The target was a JAB1/MPN/MOV34 metalloenzyme domain-containing protein, or possibly one domain of it, from a candidate-phyla bacterium: MGSLRIAADLLAAMRAHGEETFPDECCGALLREAGGSLSLRRWTNIQNQLHRDDPEKHPRNARTAYYIDPKELLAVTRELDEAGGAIAALYHSHPDHAAYFSAEDRARAVIEDWDEPIYPDAAYIVLSVMGGEARDIKAFVWDDDAREFVEQDVEADQ

The starting binder was a nanobody: QVQLVESGGGLVQAGGSLRLSCAVSGRRVFTYVMGWFRQAPGKEREFVATISAIRGNTLYADSVKGRFTISRDTAKNMVFLQMNSLKIEDTALYYCAVRLNLFNASVPSDEGFHYWGQGTQVTVSS

Predicted complex (target, then binder):
């Protein structure tokens, strides 16, 4: 089992985001710039809107699910392509639950028809937020041989 | 913005072959799936084939399996549909389409495609 090292200020920013949106799930990314530096990008979780607009298609609200605003995801994707950067990690929070990679987290990370990862080089980071306080953070990375996401420890850079 | 331009349609005799091309303009915009759809007169648009942008995995409608082959050229940002053993019922307007972002796995294949071309006509005669 490997480990993922992340700057302490970026981890703090993720924790703050998860606490701010509690009891709803937050979502966002770590972006790698062309020069190699990382920055955090918060995204809007539109799951509550989707649930209100079509509860049969989206039976869960933002307390137990997230959906990245497609306009924001597209805008970041285009920004990175133009600047030569990449998505290094995608993160979301689990309000009042442990930091684990659920079946639904996996389903959103792969193209179902082929079980193919959408971001094969990115880590997926899950933050547990218990009673409004950020707790455990775990990371999950795609293993091509296992065809599974495998857990990595998350460690702060000193 | 992403733009799609199809070409390669035309008139062909039954049993013949045609190769459709789709040029995808614009920079990489996380195109997850590229595909071909078709619509015959008086019918609903139907799925033909898809290819994953990253790994090149493919999926085909049952009606075209073994006769049609989807492929892509990543260097030229193009997707192709090789159509062999063409039948009169393959006559349709053929559309290229791309899917750009995360969707629920249960979304039907033609739902969730964000950009569509104008289509290229394929007419198969006896």
């Amino acid at each position: 089992m490997g480990s993922l090292r992340i700057a302490a200020d970026l981890l703090a920013a993720m924790r703050a985001h998860g606490e701010e949106t509690f009891p709803d799930e937050c979502c966002g990314a770590l972006l790698r710039e062309a020069g190699g530096s990382l920055s955090l990008r918060r995204w809007t979780n539109i799951q509550n809107q989707l649930h209100r607009d079509d509860p049969e298609k989206h039976p869960r609200n933002a307390r137990t699910a997230y959906y990245i605003d497609p306009k924001e995801l597209l805008a970041v994707t285009r920004e990175l392509d133009e600047a030569g950067g990449a998505i290094a990690a995608l993160y979301h929070s689990h309000p009042d639950h442990a930091a684990y990679f659920s079946a639904e987290d996996r389903a959103r990370a792969v193209i179902e028809d082929w079980d193919e990862p959408i971001y094969p080089d990115a880590a997926y980071i899950v933050l547990s937020v218990m009673g409004g306080e950020a707790r455990d953070i775990k990371a999950f990375v795609w293993d091509d041989d296992a065809r599974e996401f495998v857990e990595q420890d998350v460690e702060a850079d000193q | 913005q992403v733009q799609l331009v199809e070409s390669g349609g035309g008139l062909v005799q039954a049993g013949g072959s045609l190769r459709l091309s789709c040029a995808v303009s614009g920079r990489r915009v996380f195109t997850y799936v590229m595909g071909w759809f078709r619509q015959a007169p008086g019918k609903e648009r139907e799925f033909v084939a898809t290819i994953s942008a990253i790994r090149g995995n493919t999926l085909y409608a049952d009606s075209v399996k073994g006769r049609f082959t989807i492929s892509r050229d990543t260097a030229k940002n193009m997707v192709f549909l090789q159509m062999n053993s063409l039948k009169i019922e393959d006559t349709a307007l053929y559309y290229c389409a791309v899917r750009l972002n995360l969707f629920n796995a249960s979304v039907p294949s033609d739902e969730g495609f964000h950009y569509w071309g104008q289509g290229t006509q394929v007419t198969v005669s006896s």

Residues are numbered sequentially along each chain, not by an antibody scheme, and all swaps were in the binder. Every structure here, and every gain, loss or tie, is a computational estimate rather than a measurement.

The site spanned a target helix bearing Leu74, Thr77 and Asp81, and a loop bearing Trp114, Glu116, Ile118, Tyr119 and Pro120. At the start, CDR1 lay against the helix and reached the target's Tyr119, CDR2 gathered around its Trp114 and Glu116, and CDR3 touched its Leu74 and Ile118.

Step 1 combined V29R and Y32I in CDR1 with N101S in CDR3, and was predicted to improve binding. Val29 had made no steady contact, whereas the long, cationic Arg29 formed a salt bridge with target Asp81 and hydrogen bonds to the backbone of Leu80 and Gly85. Ile32 rested on target Ile111, giving up the tyrosine's hydrogen bond to Tyr119, but Ser101 supplied one instead. The arginine was a plausible contributor, though no swap was isolated. All three entered the incumbent, the best design so far.

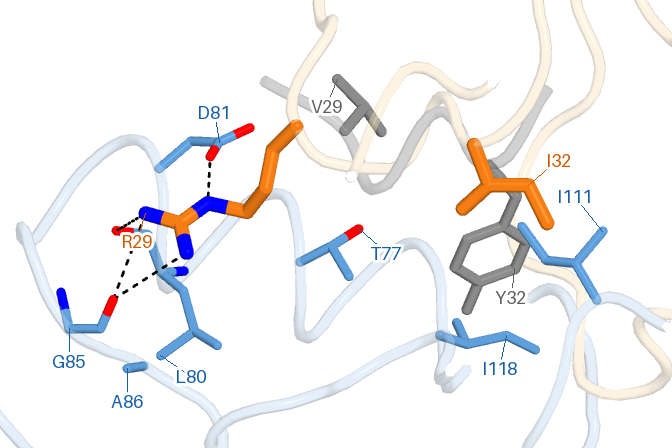
V29R and Y32I near target Leu80, Asp81, Gly85 and Ile111, with old side chains gray, new ones orange and target residues blue. In every panel, a dashed line is a polar contact in that particular model; the text counts only contacts that most of the models share.

Step 2, with R29Y, S52N and I54V, scored far below the incumbent. The variant could not be placed on the target with confidence, so no new contacts could be read. It had removed the charge facing target Asp81, altered the serine bonded to Glu116 and shortened the side chain on Ile118 and Pro120. Any of these might have mattered.

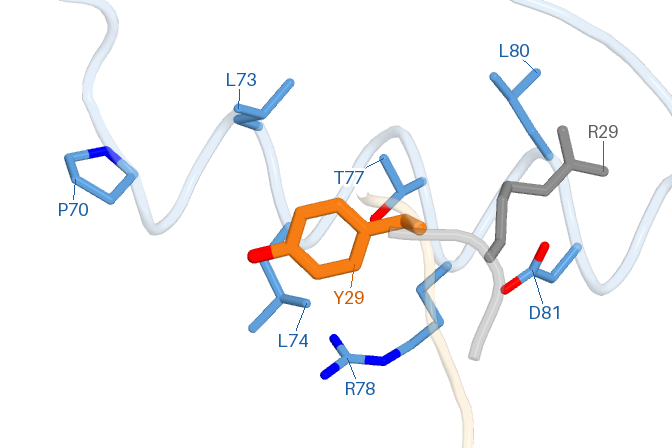
R29Y, with the variant laid onto the earlier pose, near target Thr77, Leu80 and Asp81.

In step 3, F30S and S101A left computed binding about level. Phe30 had covered target Leu74 and Thr77; Ser30 kept Thr77 and hydrogen-bonded to Asp81. Ala101, lacking a hydroxyl, simply leaned on target Tyr119. Gains and losses may have cancelled, and the incumbent stayed.

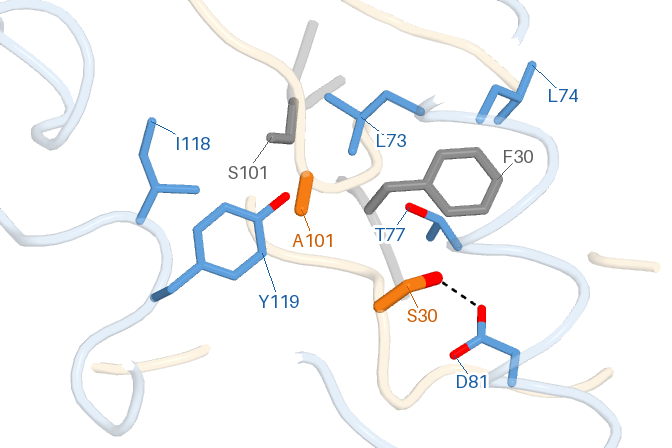
F30S and S101A beside target Leu74, Thr77, Asp81 and Tyr119.

Step 4 made the single CDR2 swap I54R, and computed binding went up. Ile54 had contacted target Ile118 and Pro120, and Arg54 kept only Pro120. Elsewhere, binder Ile32 reached Tyr119, while Ser101 left that residue for Leu73. A positive charge probably suited this acidic part of the target, although no salt bridge from Arg54 appeared in this model. The swap was kept.

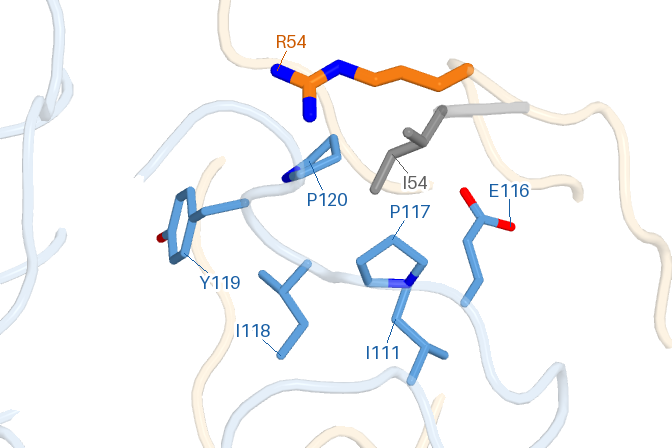
I54R beside target Glu116, Ile118 and Pro120.

S101N and F103Y, in step 5, were predicted to impair binding. Asn101 touched target Leu73 just as the serine had. Phe103 had nestled among target Tyr66, Tyr67, Ile68 and Arg108; Tyr103 made a backbone hydrogen bond to Tyr67 but no longer packed against either tyrosine. An added hydroxyl may fit this largely hydrophobic patch poorly, though the asparagine could share the blame. Both were dropped.

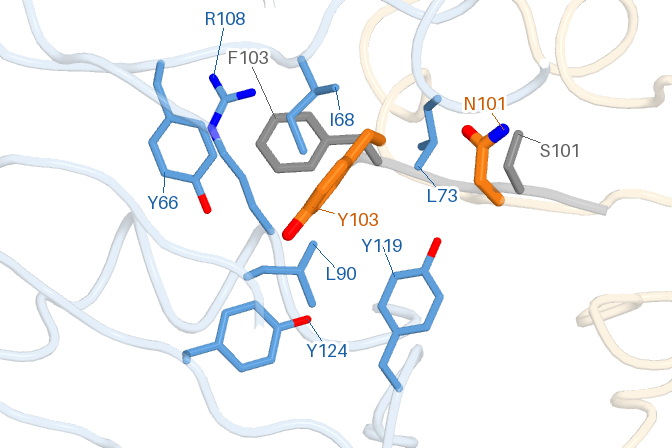
F103Y and S101N among target Tyr66, Ile68, Leu73 and Arg108.

Step 6 paired R27Y with L102N and scored below the incumbent. Arg27 had lain against target Asp81 and Glu82, whereas Tyr27 sat on Leu74 in a shifted pose. Leu102 had fitted against target Ile111 and Ile118, but the polar Asn102 only grazed Arg108. Losing a cation beside acids and a hydrocarbon beside isoleucines could both have been costly.

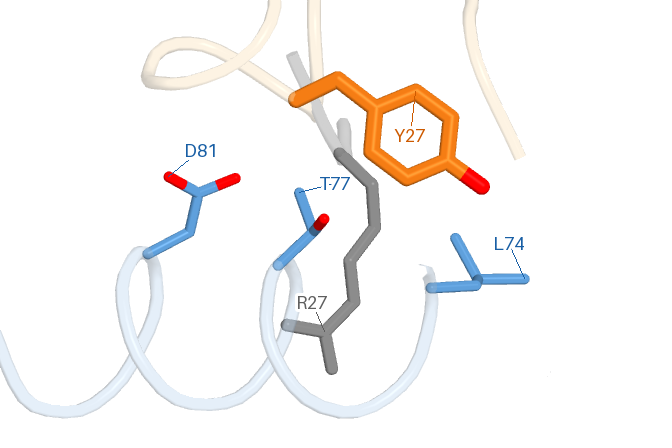
R27Y, with the old binder laid onto the new pose, near target Leu74, Thr77 and Asp81.

Computed binding fell sharply with step 7: N57Y, L59V and F103M. Tyr57 still touched target Trp114 and Glu116 but lacked the asparagine's hydrogen bond to the glutamate. The shorter Val59 kept Trp114 and lost Asp113, and Met103 lost Tyr67. Binder Arg54 gained salt bridges to Glu116 and Asp144, which apparently could not offset the thinner contacts at all three positions.

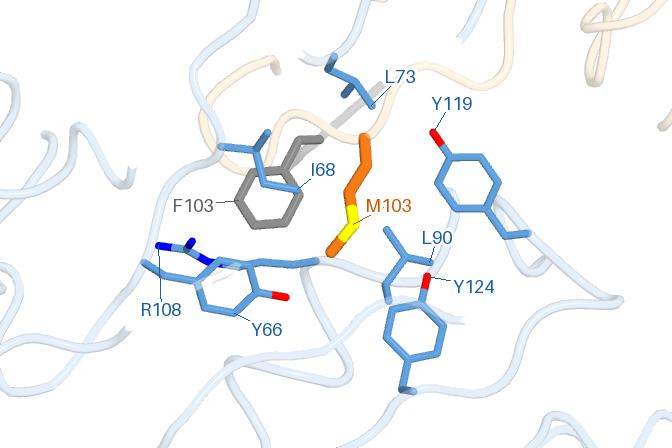
F103M among target Tyr66, Ile68 and Arg108.

Step 8 put N104G, A105M and S109D into CDR3 and scored above the incumbent. Asn104 had leaned on target Tyr67, whereas Gly104 made a backbone-to-backbone hydrogen bond with target Arg108. Met105 gave up the alanine's contact with Ile111 and only brushed Tyr67, and position 109 had no steady partner either way. Binder Ser106 gained a hydrogen bond to target Asp113. Glycine's flexibility may have let the loop settle better, but the swaps were tested, and carried forward, together.

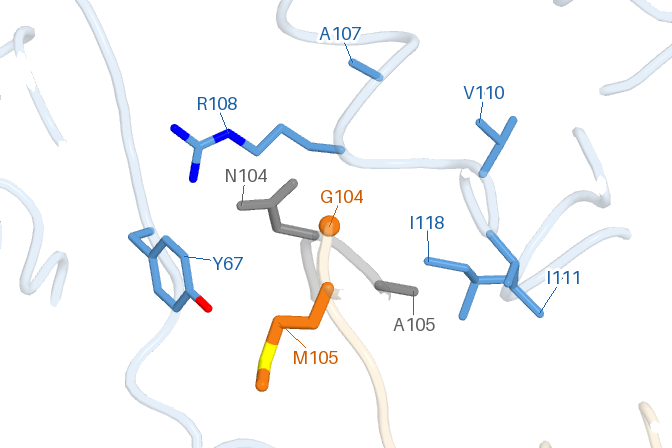
N104G and A105M near target Tyr67, Arg108 and Ile111.

F30S returned in step 9, now with R55I, and computed binding went down. Ser30 replaced the ring's packing on target Thr77, Leu80 and Asp81 with a hydrogen bond to Asp81. Ile55 still touched target Glu116 but could not keep the arginine's salt bridge to Asp144, and the bridge Arg54 now had to Asp121 also vanished. Since F30S had been tolerated in step 3, suspicion fell on the lost charge, though the background differed.

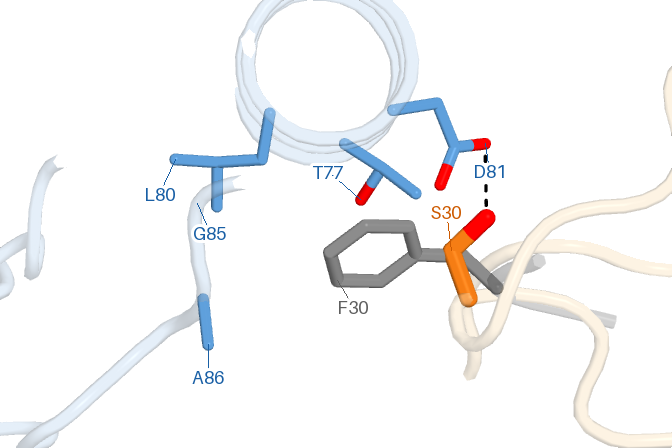
F30S beside target Thr77, Leu80 and Asp81.

Step 10, comprising I51Q, S52M and T58E, was predicted to impair binding severely. Position 51 remained peripheral, and Glu58 kept the threonine's backbone hydrogen bond to target Trp114. Met52 spread over target Ile111, Trp114 and Glu116 but lacked the serine's hydrogen bond to Glu116. Binder Arg55 gained a salt bridge to that glutamate but came close to the like-charged target Arg147. Extra bulk seemed a poor substitute for a well-placed hydroxyl, though it was not tested alone.

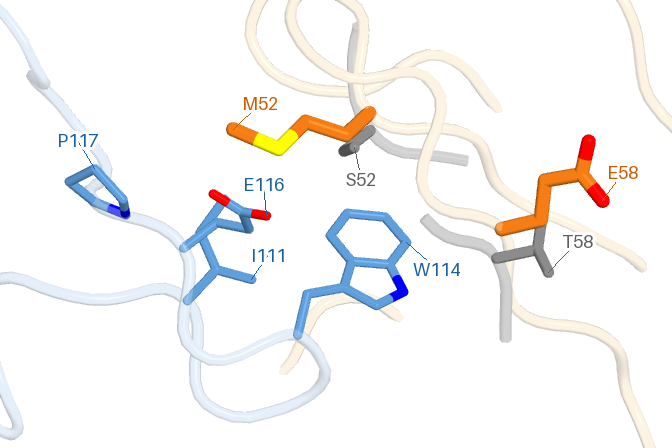
S52M and T58E near target Ile111, Trp114 and Glu116.

Step 11 tried H114N alone, in CDR3, and it scored below the incumbent. Histidine and asparagine both rested on target Leu74. In CDR1, Arg27 gained contact with target Asp81 while Arg29 lost a backbone hydrogen bond to it. These small shifts did not clearly explain the decline.

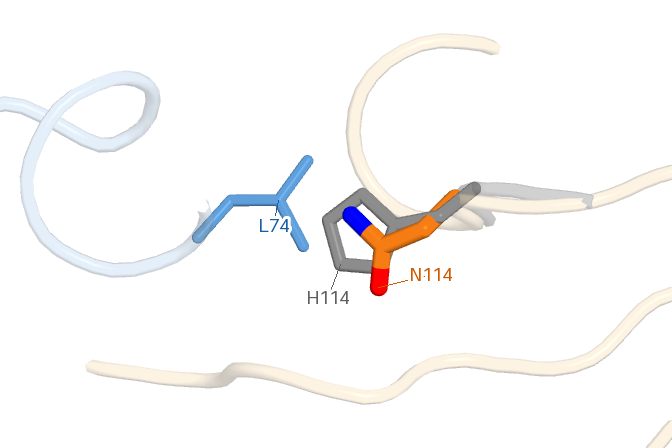
H114N beside target Leu74.

With L100V, P108S and H114N in step 12, computed binding was essentially unchanged. Val100 contacted target Thr77 where the leucine had met Leu74, Ser108 lost the proline's faint touch on target Asp113, and Asn114 stayed on Leu74. The other swaps appeared to offset the cost of H114N, for no evident reason. None was adopted.

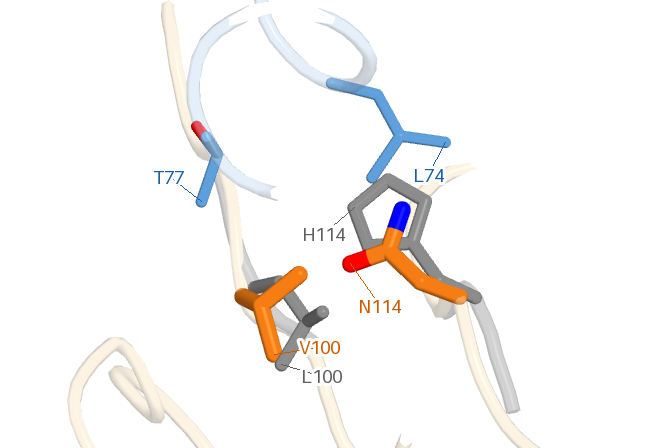
L100V and H114N beside target Leu74 and Thr77.

Step 13, with R28T, A53W and L100V, scored level with the incumbent. Position 28 only skimmed target Asp81 before and after, and even tryptophan found no steady partner at position 53. Val100 again moved from target Leu74 to Thr77. These positions seemed tolerant, and the incumbent stood.

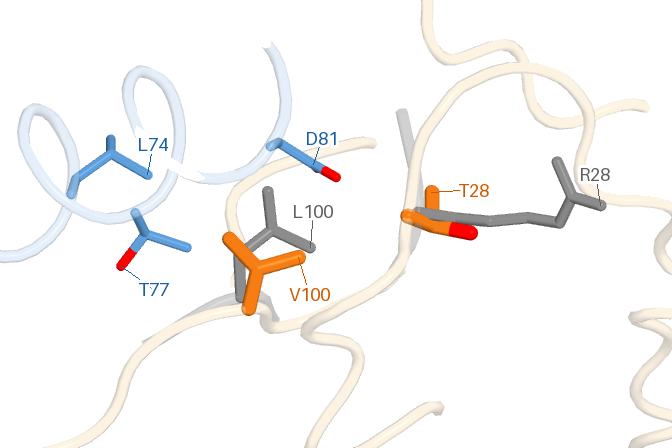
L100V and R28T near target Leu74, Thr77 and Asp81.

S52Y, N57R and Y115S lowered computed binding in step 14. Tyr52 exchanged the serine's hydrogen bond to target Glu116 for one to the Pro117 backbone. Arg57 formed a salt bridge with Glu116 but approached target Arg147, a likely source of repulsion. In CDR3, Ser115 was apparently too short to keep the tyrosine's hydrogen bond to target Arg78. New contacts did not make up for those displaced.

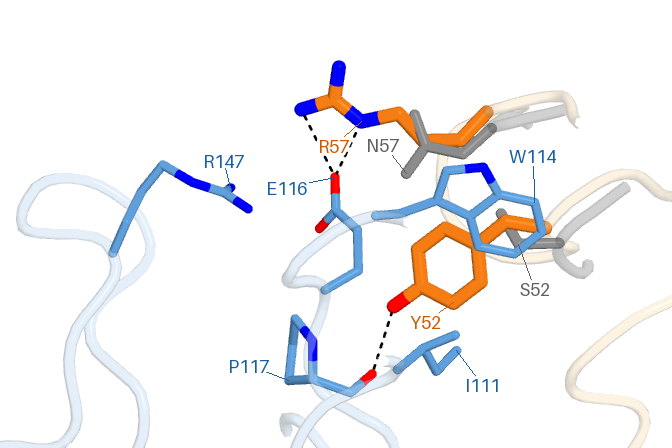
S52Y and N57R near target Trp114, Glu116, Pro117 and Arg147.

Step 15 joined R99I to H114N and was predicted to improve binding. Neither arginine nor isoleucine at position 99 had a steady target contact, and Asn114 remained on target Leu74. Binder Arg27 left Glu82 to lie along target Thr77 and Arg78, hydrogen-bonding to the threonine, while Arg29 loosened its hold on Asp81. Because H114N alone had scored below the same incumbent, R99I made the difference in this pairing, perhaps indirectly through the shape of CDR3. Both swaps were kept.

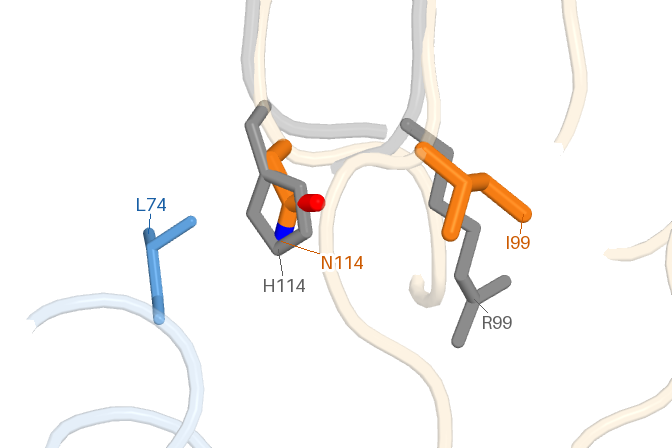
H114N and R99I, with target Leu74.

In step 16, S52G and M105L sent computed binding far down. Gly52, with no side chain, lost the hydrogen bond to target Glu116 and nearly all contact with Trp114. Leu105 was as marginal at target Tyr67 as the methionine had been. Binder Arg27 also lost Thr77 and Arg78. The missing serine was the likelier cause, suggesting that small size alone was not enough there.

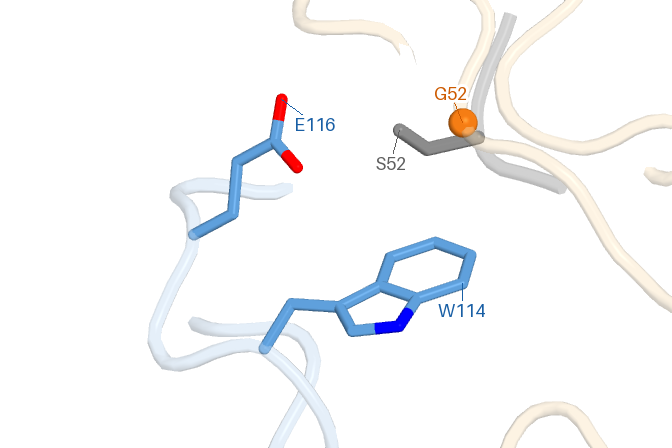
S52G beside target Trp114 and Glu116.

Step 17 combined L59F, L102G and N114I and scored far below the incumbent. Phe59 kept target Trp114 but lost Asp113, and Ile114 came away from target Leu74. Gly102 gave up the leucine's packing on target Ile111 and Ile118, along with a backbone hydrogen bond to Tyr119. The pose shifted, as in step 6, consistent with Leu102 acting as an anchor.

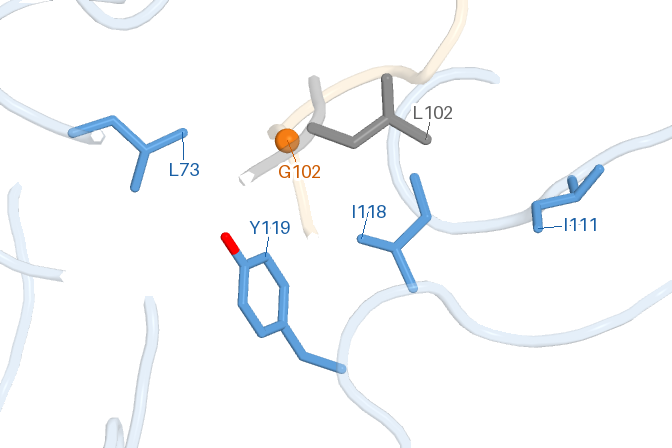
L102G near target Ile111, Ile118 and Tyr119.

Step 18, N57V alone, was predicted to impair binding greatly. Val57 still packed against target Trp114 but had no polar group to offer Glu116. Binder Arg27 again lost Thr77 and Arg78, and new bonds from Arg54 to target Asp144 and from Tyr115 to Arg78 did not compensate. This single swap showed that Asn57 mattered to the prediction, most likely through its compact amide's bond to Glu116.

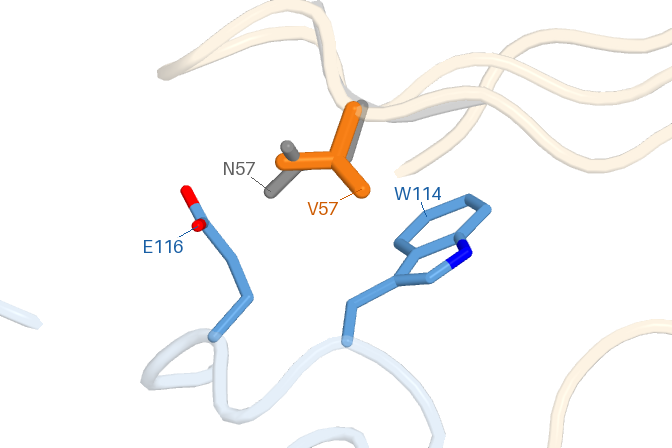
N57V beside target Trp114 and Glu116.

The best design overall came from step 15, carrying V29R, Y32I, I54R, R99I, N101S, N104G, A105M, S109D and H114N. Its predicted interface was confident, and it scored far above the start: QVQLVESGGGLVQAGGSLRLSCAVSGRRRFTIVMGWFRQAPGKEREFVATISARRGNTLYADSVKGRFTISRDTAKNMVFLQMNSLKIEDTALYYCAVILSLFGMSVPDDEGFNYWGQGTQVTVSS

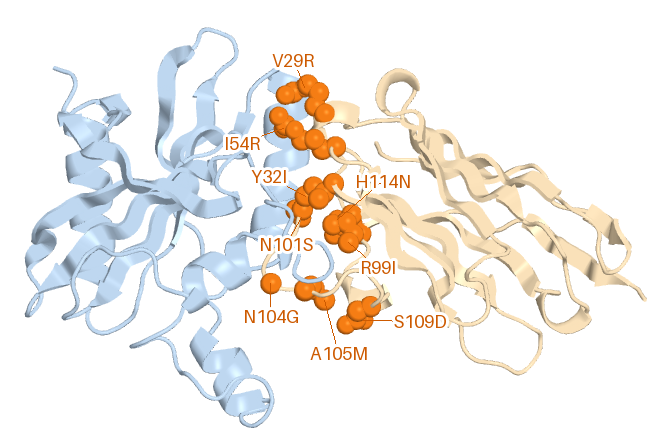
The whole final complex, with the target pale blue, the binder pale orange and side chains that differ from the start as orange spheres.

Against this target, the predictions favored compact hydrogen-bond donors facing Glu116, namely binder Ser52 and Asn57, with Val33, Thr50 and Leu59 helping to enclose the target's Trp114. Every variant replacing the serine or asparagine scored lower, though only N57V was isolated. They also favored arginines at binder positions 54 and 55, near target Asp121 and Asp144, and at 27 and 29, along the helix and its end.

In CDR3, the preferred designs had hydrophobic Leu102 on target Ile111 and Ile118, and aromatic Phe103 among Tyr66, Tyr67, Ile68 and Arg108. Gly104 and Ile99 accompanied predicted gains without clear side-chain contacts, while positions 28, 53 and 100 appeared forgiving. The predictions argued against removing the donors to Glu116 or replacing them with bulky residues, shrinking Leu102 or making it polar, and placing positive charge close to the target's Arg147.